Biochemist: A phenylalanine on one of the target's strands sits where the binder's own strand and helix come together. The target is the heme-degrading monooxygenase of Halalkalibacterium halodurans, and its partner is an 85-residue minibinder.

The target sequence is: MVIVTNTSKITKGNGEKLIERFNKVGKVEFMEGFLGLEVLLTENTKDFDEVTVVTRWNTKDDFKNWTKSSAFRDAHSKREVPEYILENKISFYEVKVVRGPLTAAEAGNDSQAQAQ

The starting binder, our first reference, is: SVLGVSLFFEDENGIVYEIKLDRVEIEELTPKEYKYKVVFLVKPAASKNENDFKEYEIVLYEAPGNLNYVAIAALLYLLFELEDQ

Predicted complex (target, then binder):
């Protein structure tokens, strides 16, 4: 499982403009190996807004296939880079450990889970 | 940047690159197919020497009027190339 982040440094007060672009379902939700998209606003920034778009994929190849797809092309056609974006950082992560929530029923197959 | 935006890339090993879009050279091959040569300047972000920028070239074939897509697609191909080094 891999995570790809795009962190944008944005002119103060304009972070919501980037966030708003993600308030609807896109074509990426139908891509093979897509696991989720989240948009993060960094708290307590002083001189800039900071927004991170997080995407999760089963494999790096699933991400690469998305970047070559018509879904990706359609999302990026006819747009200029917004003037309020000052800097981008793209980061790739290999996910090593995942822990999710459990119910009491799910934990009941392991008699020690109630100690948590 | 795409036209003046600073861009950084961090690979899975924690190596950080500073990337600039230098130019896009465009050639019409047919009315429906253009050749785009996208030229990037890349250096280690830790370097403070502007002379450490190296030129990288990504060539794409795409319909006219998709310059933003071409720039972003070329960037992603560059990131994949940098990671494979």

Structural biologist: Every structure and binding outcome here is a prediction, with no measurement behind it. Each design is built on the reference and replaces it only by ranking higher.

Biochemist: Is the design with aspartate in place of binder Glu10 worth pursuing?

Structural biologist: No, it is predicted to bind worse. This strand residue keeps its salt bridge to target Lys89 and its backbone hydrogen bonds to Ile90 and Phe92, so its own contacts don't explain the drop. Binder Val5, Ser6 and Glu12 each lose some packing, perhaps because the strand adjusts to the shorter side chain.

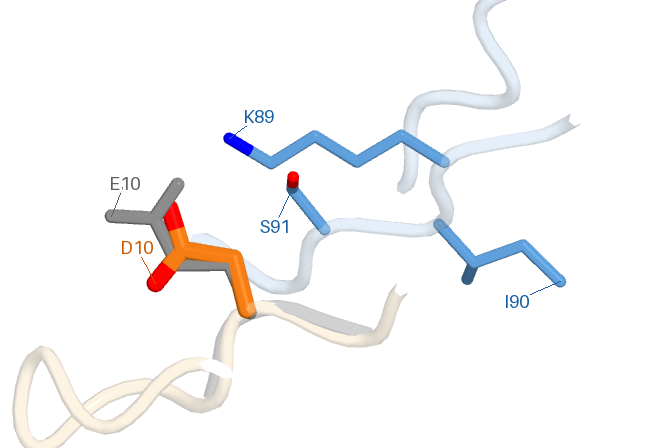
Aspartate (orange) in place of binder Glu10 (gray), with target Lys89, Ile90 and Ser91 in blue. Only one of the repeated predictions is pictured each time, with dashes for its possible hydrogen bonds; the text counts only contacts that most of the models share.

Biochemist: Take valine in place of Ser6, glutamine in place of Leu7, and tyrosine in place of both Ile72 and Glu83. Does that binder retain less affinity than the reference?

Structural biologist: Yes, its predicted affinity is lower. Position 6 loses its backbone bonds to target Leu86 and Asn88, and Gln7 gives up leucine's packing against Ile90. On the binder helix, Tyr72 still meets target Phe72 and His76, while Tyr83 loses the salt bridge to Lys60. Loosened strand pairing is a plausible cause, but no swap is isolated.

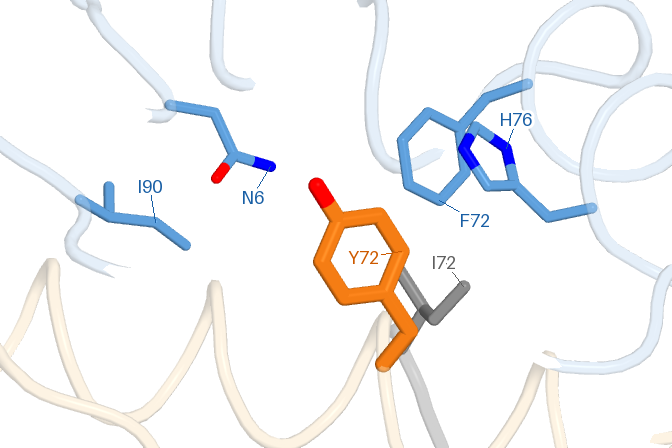
Tyrosine in place of binder Ile72, with target Asn6, Phe72, His76 and Ile90.

Biochemist: Does alanine in place of Leu7, with valine in place of Glu10, cost the binder anything?

Structural biologist: Yes, a great deal of predicted binding. The binder cannot be placed reliably, so its new contacts are unknown. In the reference, Leu7 rests against target Asn88 and Ile90, and Glu10 pairs with Lys89. Removing both bulk and charge may leave the strand poorly anchored.

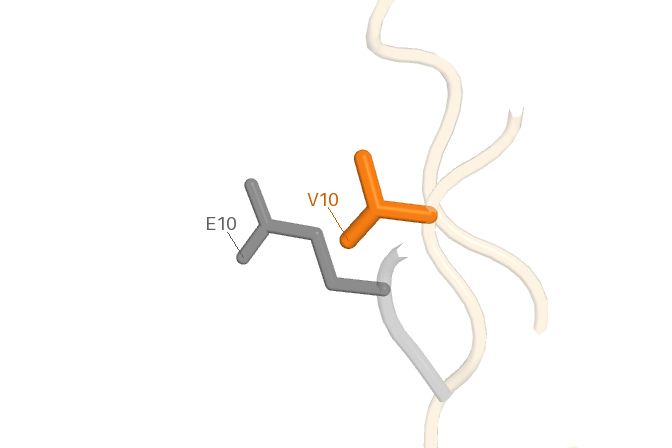
Valine in place of binder Glu10, with the old binder laid onto the new pose and no target residue near enough to draw.

Biochemist: What would you expect from tyrosine in place of both binder Glu12 and Glu62?

Structural biologist: Expect stronger binding, probably. In its loop, Tyr12 gives up the salt bridge to target Lys60 but lies against Val2, Lys60, Phe92, Tyr93 and Glu94. On the fourth strand, Tyr62 exchanges a salt bridge to target Arg73 for a hydrogen bond and packing. The rings may repay the lost charges by covering more surface, though neither earns the credit alone. This becomes the reference.

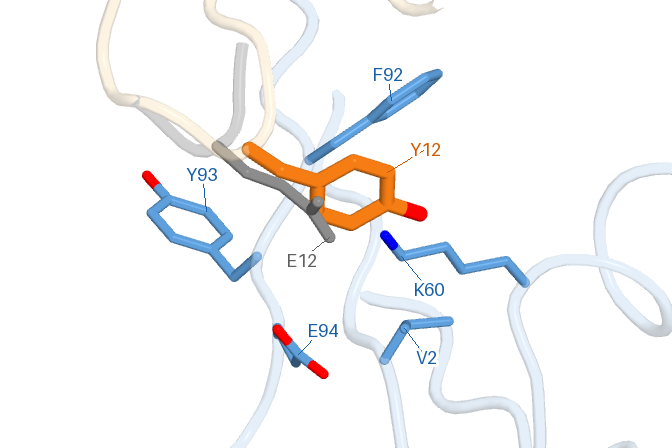
Tyrosine in place of binder Glu12, with target Val2, Lys60, Phe92, Tyr93 and Glu94.

Biochemist: Is a binder with glutamate in place of Tyr69 and isoleucine in place of Glu83 worse than the reference?

Structural biologist: Yes, far worse by prediction, with no dependable docking. Both are helix positions. Glu83 has no stable target contact in the reference, whereas Tyr69 lies against target Phe72 and Arg73, so I suspect the lost ring.

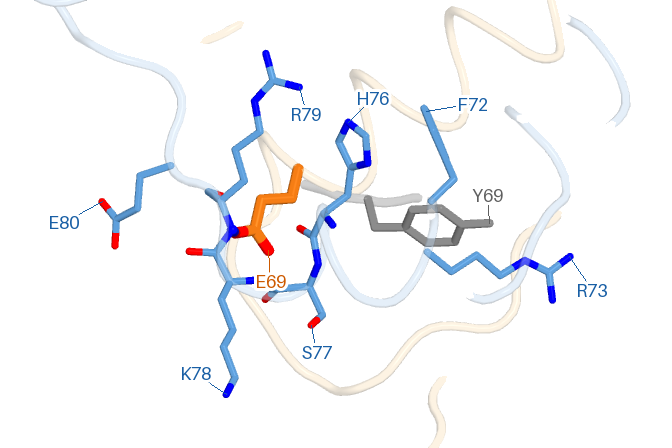
Glutamate in place of binder Tyr69, with target residues including Phe72, Arg73 and His76.

Biochemist: Tell me plainly whether isoleucine in place of Phe8, with leucine in place of Phe80, helps or harms the binder.

Structural biologist: It harms predicted binding badly, and the complex's arrangement becomes uncertain. In the reference, Phe8 on the strand covers target Glu87 and Lys89, while Phe80 on the helix nestles among Phe63, Lys64, Thr67 and Phe92. Both replacements are hydrophobic, so size or flatness probably matters in at least one position.

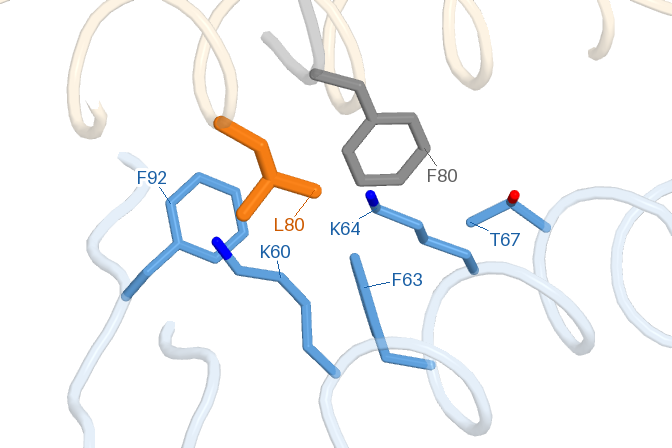
Leucine in place of binder Phe80, with target Lys60, Phe63, Lys64, Thr67 and Phe92.

Biochemist: Consider tyrosine in place of Ser1, isoleucine in place of Phe9, glutamate in place of Tyr69 and aspartate in place of Tyr77. Is that binder worth pursuing?

Structural biologist: No, it is predicted to bind far worse, and its position on the target is unresolved. Ser1 only grazes the target in the reference, but Phe9 meets target Ile90 and Phe92, Tyr69 meets Phe72 and Arg73, and Tyr77 meets Lys68. Stripping rings from both strand and helix likely removes too much packing.

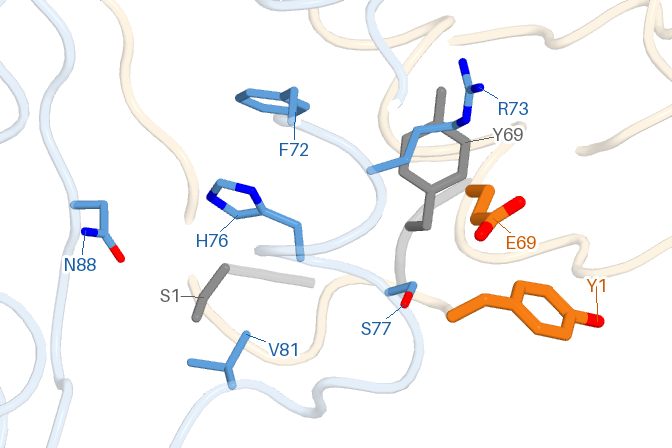
Glutamate in place of binder Tyr69 and tyrosine in place of Ser1, with target residues including Phe72, Arg73, Val81 and Asn88.

Biochemist: With phenylalanine in place of Leu76, does the binder retain less affinity than the reference?

Structural biologist: No, it is predicted to hold more. Leucine at this helix position touches target Thr67 and Phe72. Phenylalanine keeps both and also reaches Phe63 and Ile90, apparently filling a hydrophobic space between the target's helical surface and its strand. This single swap joins Tyr12 and Tyr62 in the new reference.

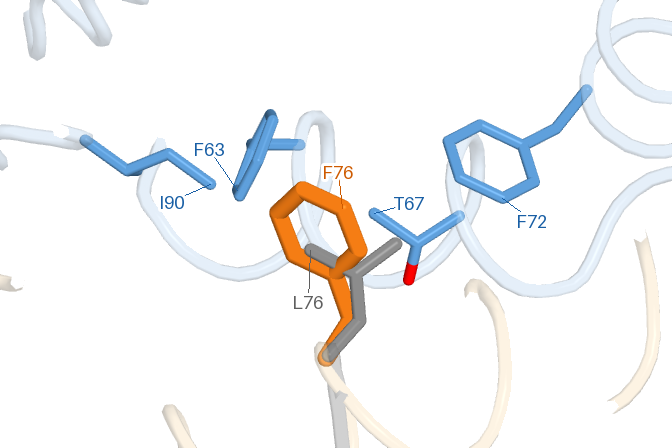
Phenylalanine in place of binder Leu76, with target Phe63, Thr67, Phe72 and Ile90.

Biochemist: Does aspartate in place of binder Phe80 cost us anything?

Structural biologist: Yes, computed binding falls steeply. Aspartate forms a salt bridge with target Lys64 but abandons Phe63, Thr67 and Phe92. Binder Glu10 also loses its backbone bond to target Phe92. A new charge pair seems a poor substitute for a ring in this largely nonpolar patch.

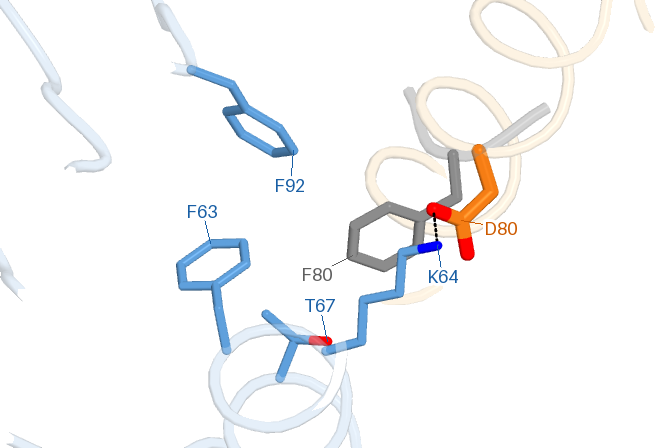
Aspartate in place of binder Phe80, with target Phe63, Lys64, Thr67 and Phe92.

Biochemist: What would you expect from proline in place of binder Ser6 and threonine in place of Tyr12?

Structural biologist: Expect roughly unchanged binding, so the reference stays. Pro6, just before the strand, makes a backbone bond to target Asn88, which serine only brushes in the reference. Thr12 keeps target Phe92 and Tyr93 but loses Val2, Lys60 and Glu94. A gain and a loss may cancel, or both may be small.

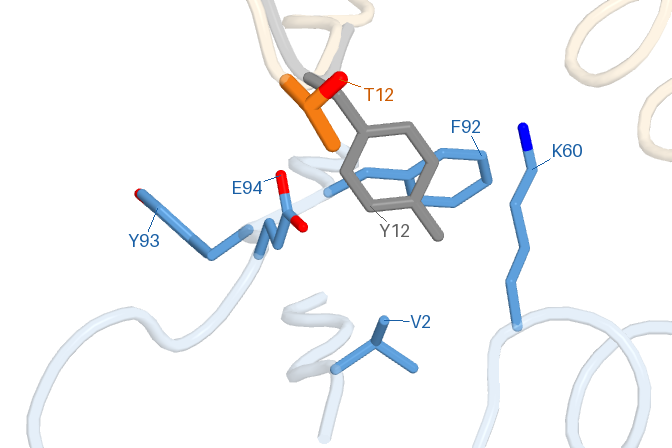
Threonine in place of binder Tyr12, with target Val2, Lys60, Phe92, Tyr93 and Glu94.

Biochemist: Take proline in place of Ser6, glutamine in place of Glu10, glutamate in place of Tyr62 and tyrosine in place of Phe76. Is that binder worse than the reference?

Structural biologist: No, it is predicted to be slightly better. Pro6 again bonds to target Asn88. Gln10 replaces the salt bridge to target Lys89 with a hydrogen bond, and Glu62 restores the original salt bridge to Arg73. Tyr76 keeps phenylalanine's packing partners. The small gain cannot be assigned to one swap, and all four carry into the new reference.

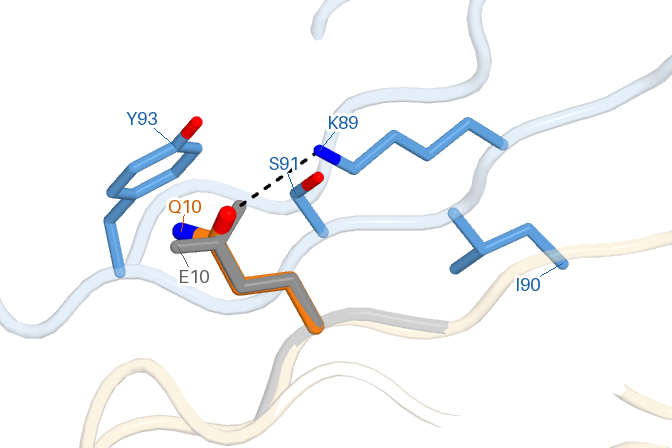
Glutamine in place of binder Glu10, with target Lys89, Ile90, Ser91 and Tyr93.

Biochemist: Plainly, does valine in place of Asn68, with tryptophan in place of Phe80, help or harm the binder?

Structural biologist: It harms predicted binding. On the helix, Val68 loses asparagine's hydrogen bonds to the backbone of target His76 and Arg79. Trp80 gains target Lys68 but leaves Phe63 and Phe92, perhaps because it is too large to sit as phenylalanine does. Either swap could be responsible.

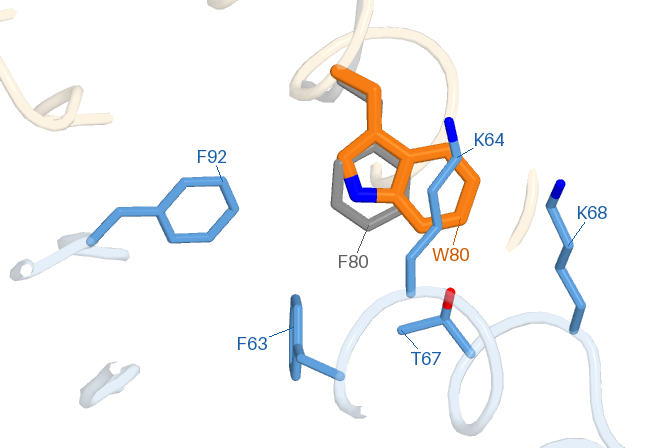
Tryptophan in place of binder Phe80, with target Phe63, Lys64, Thr67, Lys68 and Phe92.

Biochemist: Is methionine in place of binder Tyr12, with asparagine in place of Ile72, worth pursuing?

Structural biologist: Not for binding, which is predicted to be about the same. Met12 keeps tyrosine's partners except target Glu94, and Asn72 touches target Phe72 and His76 as isoleucine does. Both positions appear tolerant, but neither swap is kept.

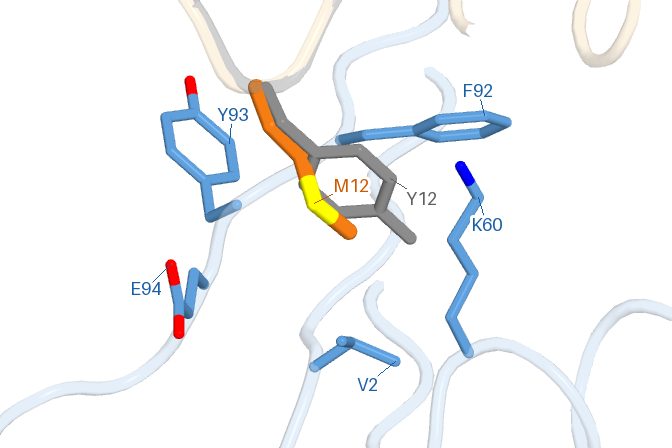
Methionine in place of binder Tyr12, with target Val2, Lys60, Phe92, Tyr93 and Glu94.

Biochemist: With methionine in place of Ser1 and tyrosine in place of Phe8, does the binder retain less affinity?

Structural biologist: No, modelled affinity is about the same, and the reference stands. The terminal residue goes from glancing contact to nothing persistent. Tyr8 preserves the packing against target Glu87 and Lys89 and the backbone bonds to Asn88 and Ile90, so the added hydroxyl seems to matter little.

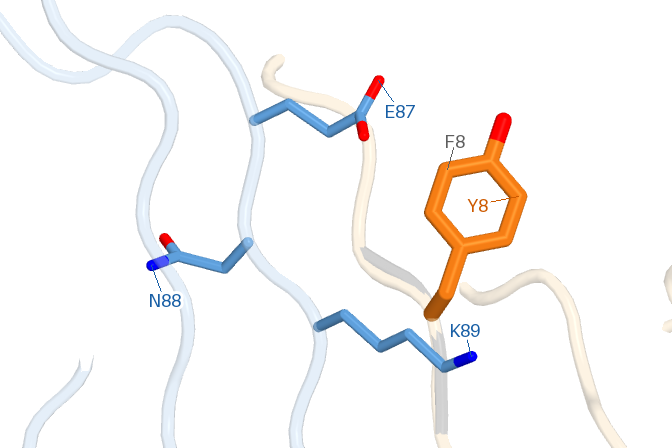
Tyrosine in place of binder Phe8, with target Glu87, Asn88 and Lys89.

Biochemist: Which design ranks best overall?

Structural biologist: The one with proline in place of Ser6, glutamine in place of Glu10, and tyrosine in place of both Glu12 and Leu76, with position 62 back at glutamate. It is predicted to bind far better than the start, with a confidently modelled interface.

Its sequence is: SVLGVPLFFQDYNGIVYEIKLDRVEIEELTPKEYKYKVVFLVKPAASKNENDFKEYEIVLYEAPGNLNYVAIAALYYLLFELEDQ

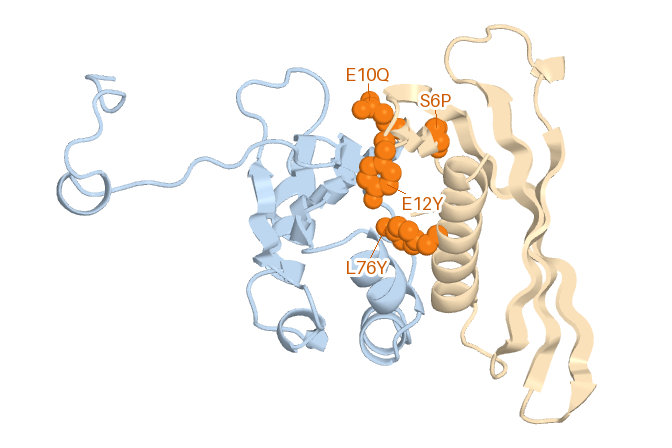
The whole final complex, with the target pale blue, the binder pale orange and side chains that differ from the start as orange spheres.

Biochemist: So what does this target want from a binder?

Structural biologist: The predictions favor a strand whose backbone pairs with target Asn88, Ile90 and Phe92. On the binder, that goes with hydrophobic Leu7 and Phe9, phenylalanine or tyrosine at 8, and glutamine or glutamate at 10 to reach target Lys89. Tyrosine at 12 makes broad contact, though that position appears forgiving.

They also favor a helix with aromatic rings at binder positions 76 and 80, against target Phe63, Thr67 and their nonpolar neighbours. Single swaps support phenylalanine at both, and tyrosine also fits at 76. Around this core, the best design has binder Asn68 bonding to the target backbone, and Glu62 and Tyr69 meeting target Arg73.

They disfavor aspartate at binder position 10 and especially at 80. Less certainly, because those swaps come in combination, they argue against a small or polar residue at 7, valine at 68, glutamate at 69, and leucine or tryptophan at 80.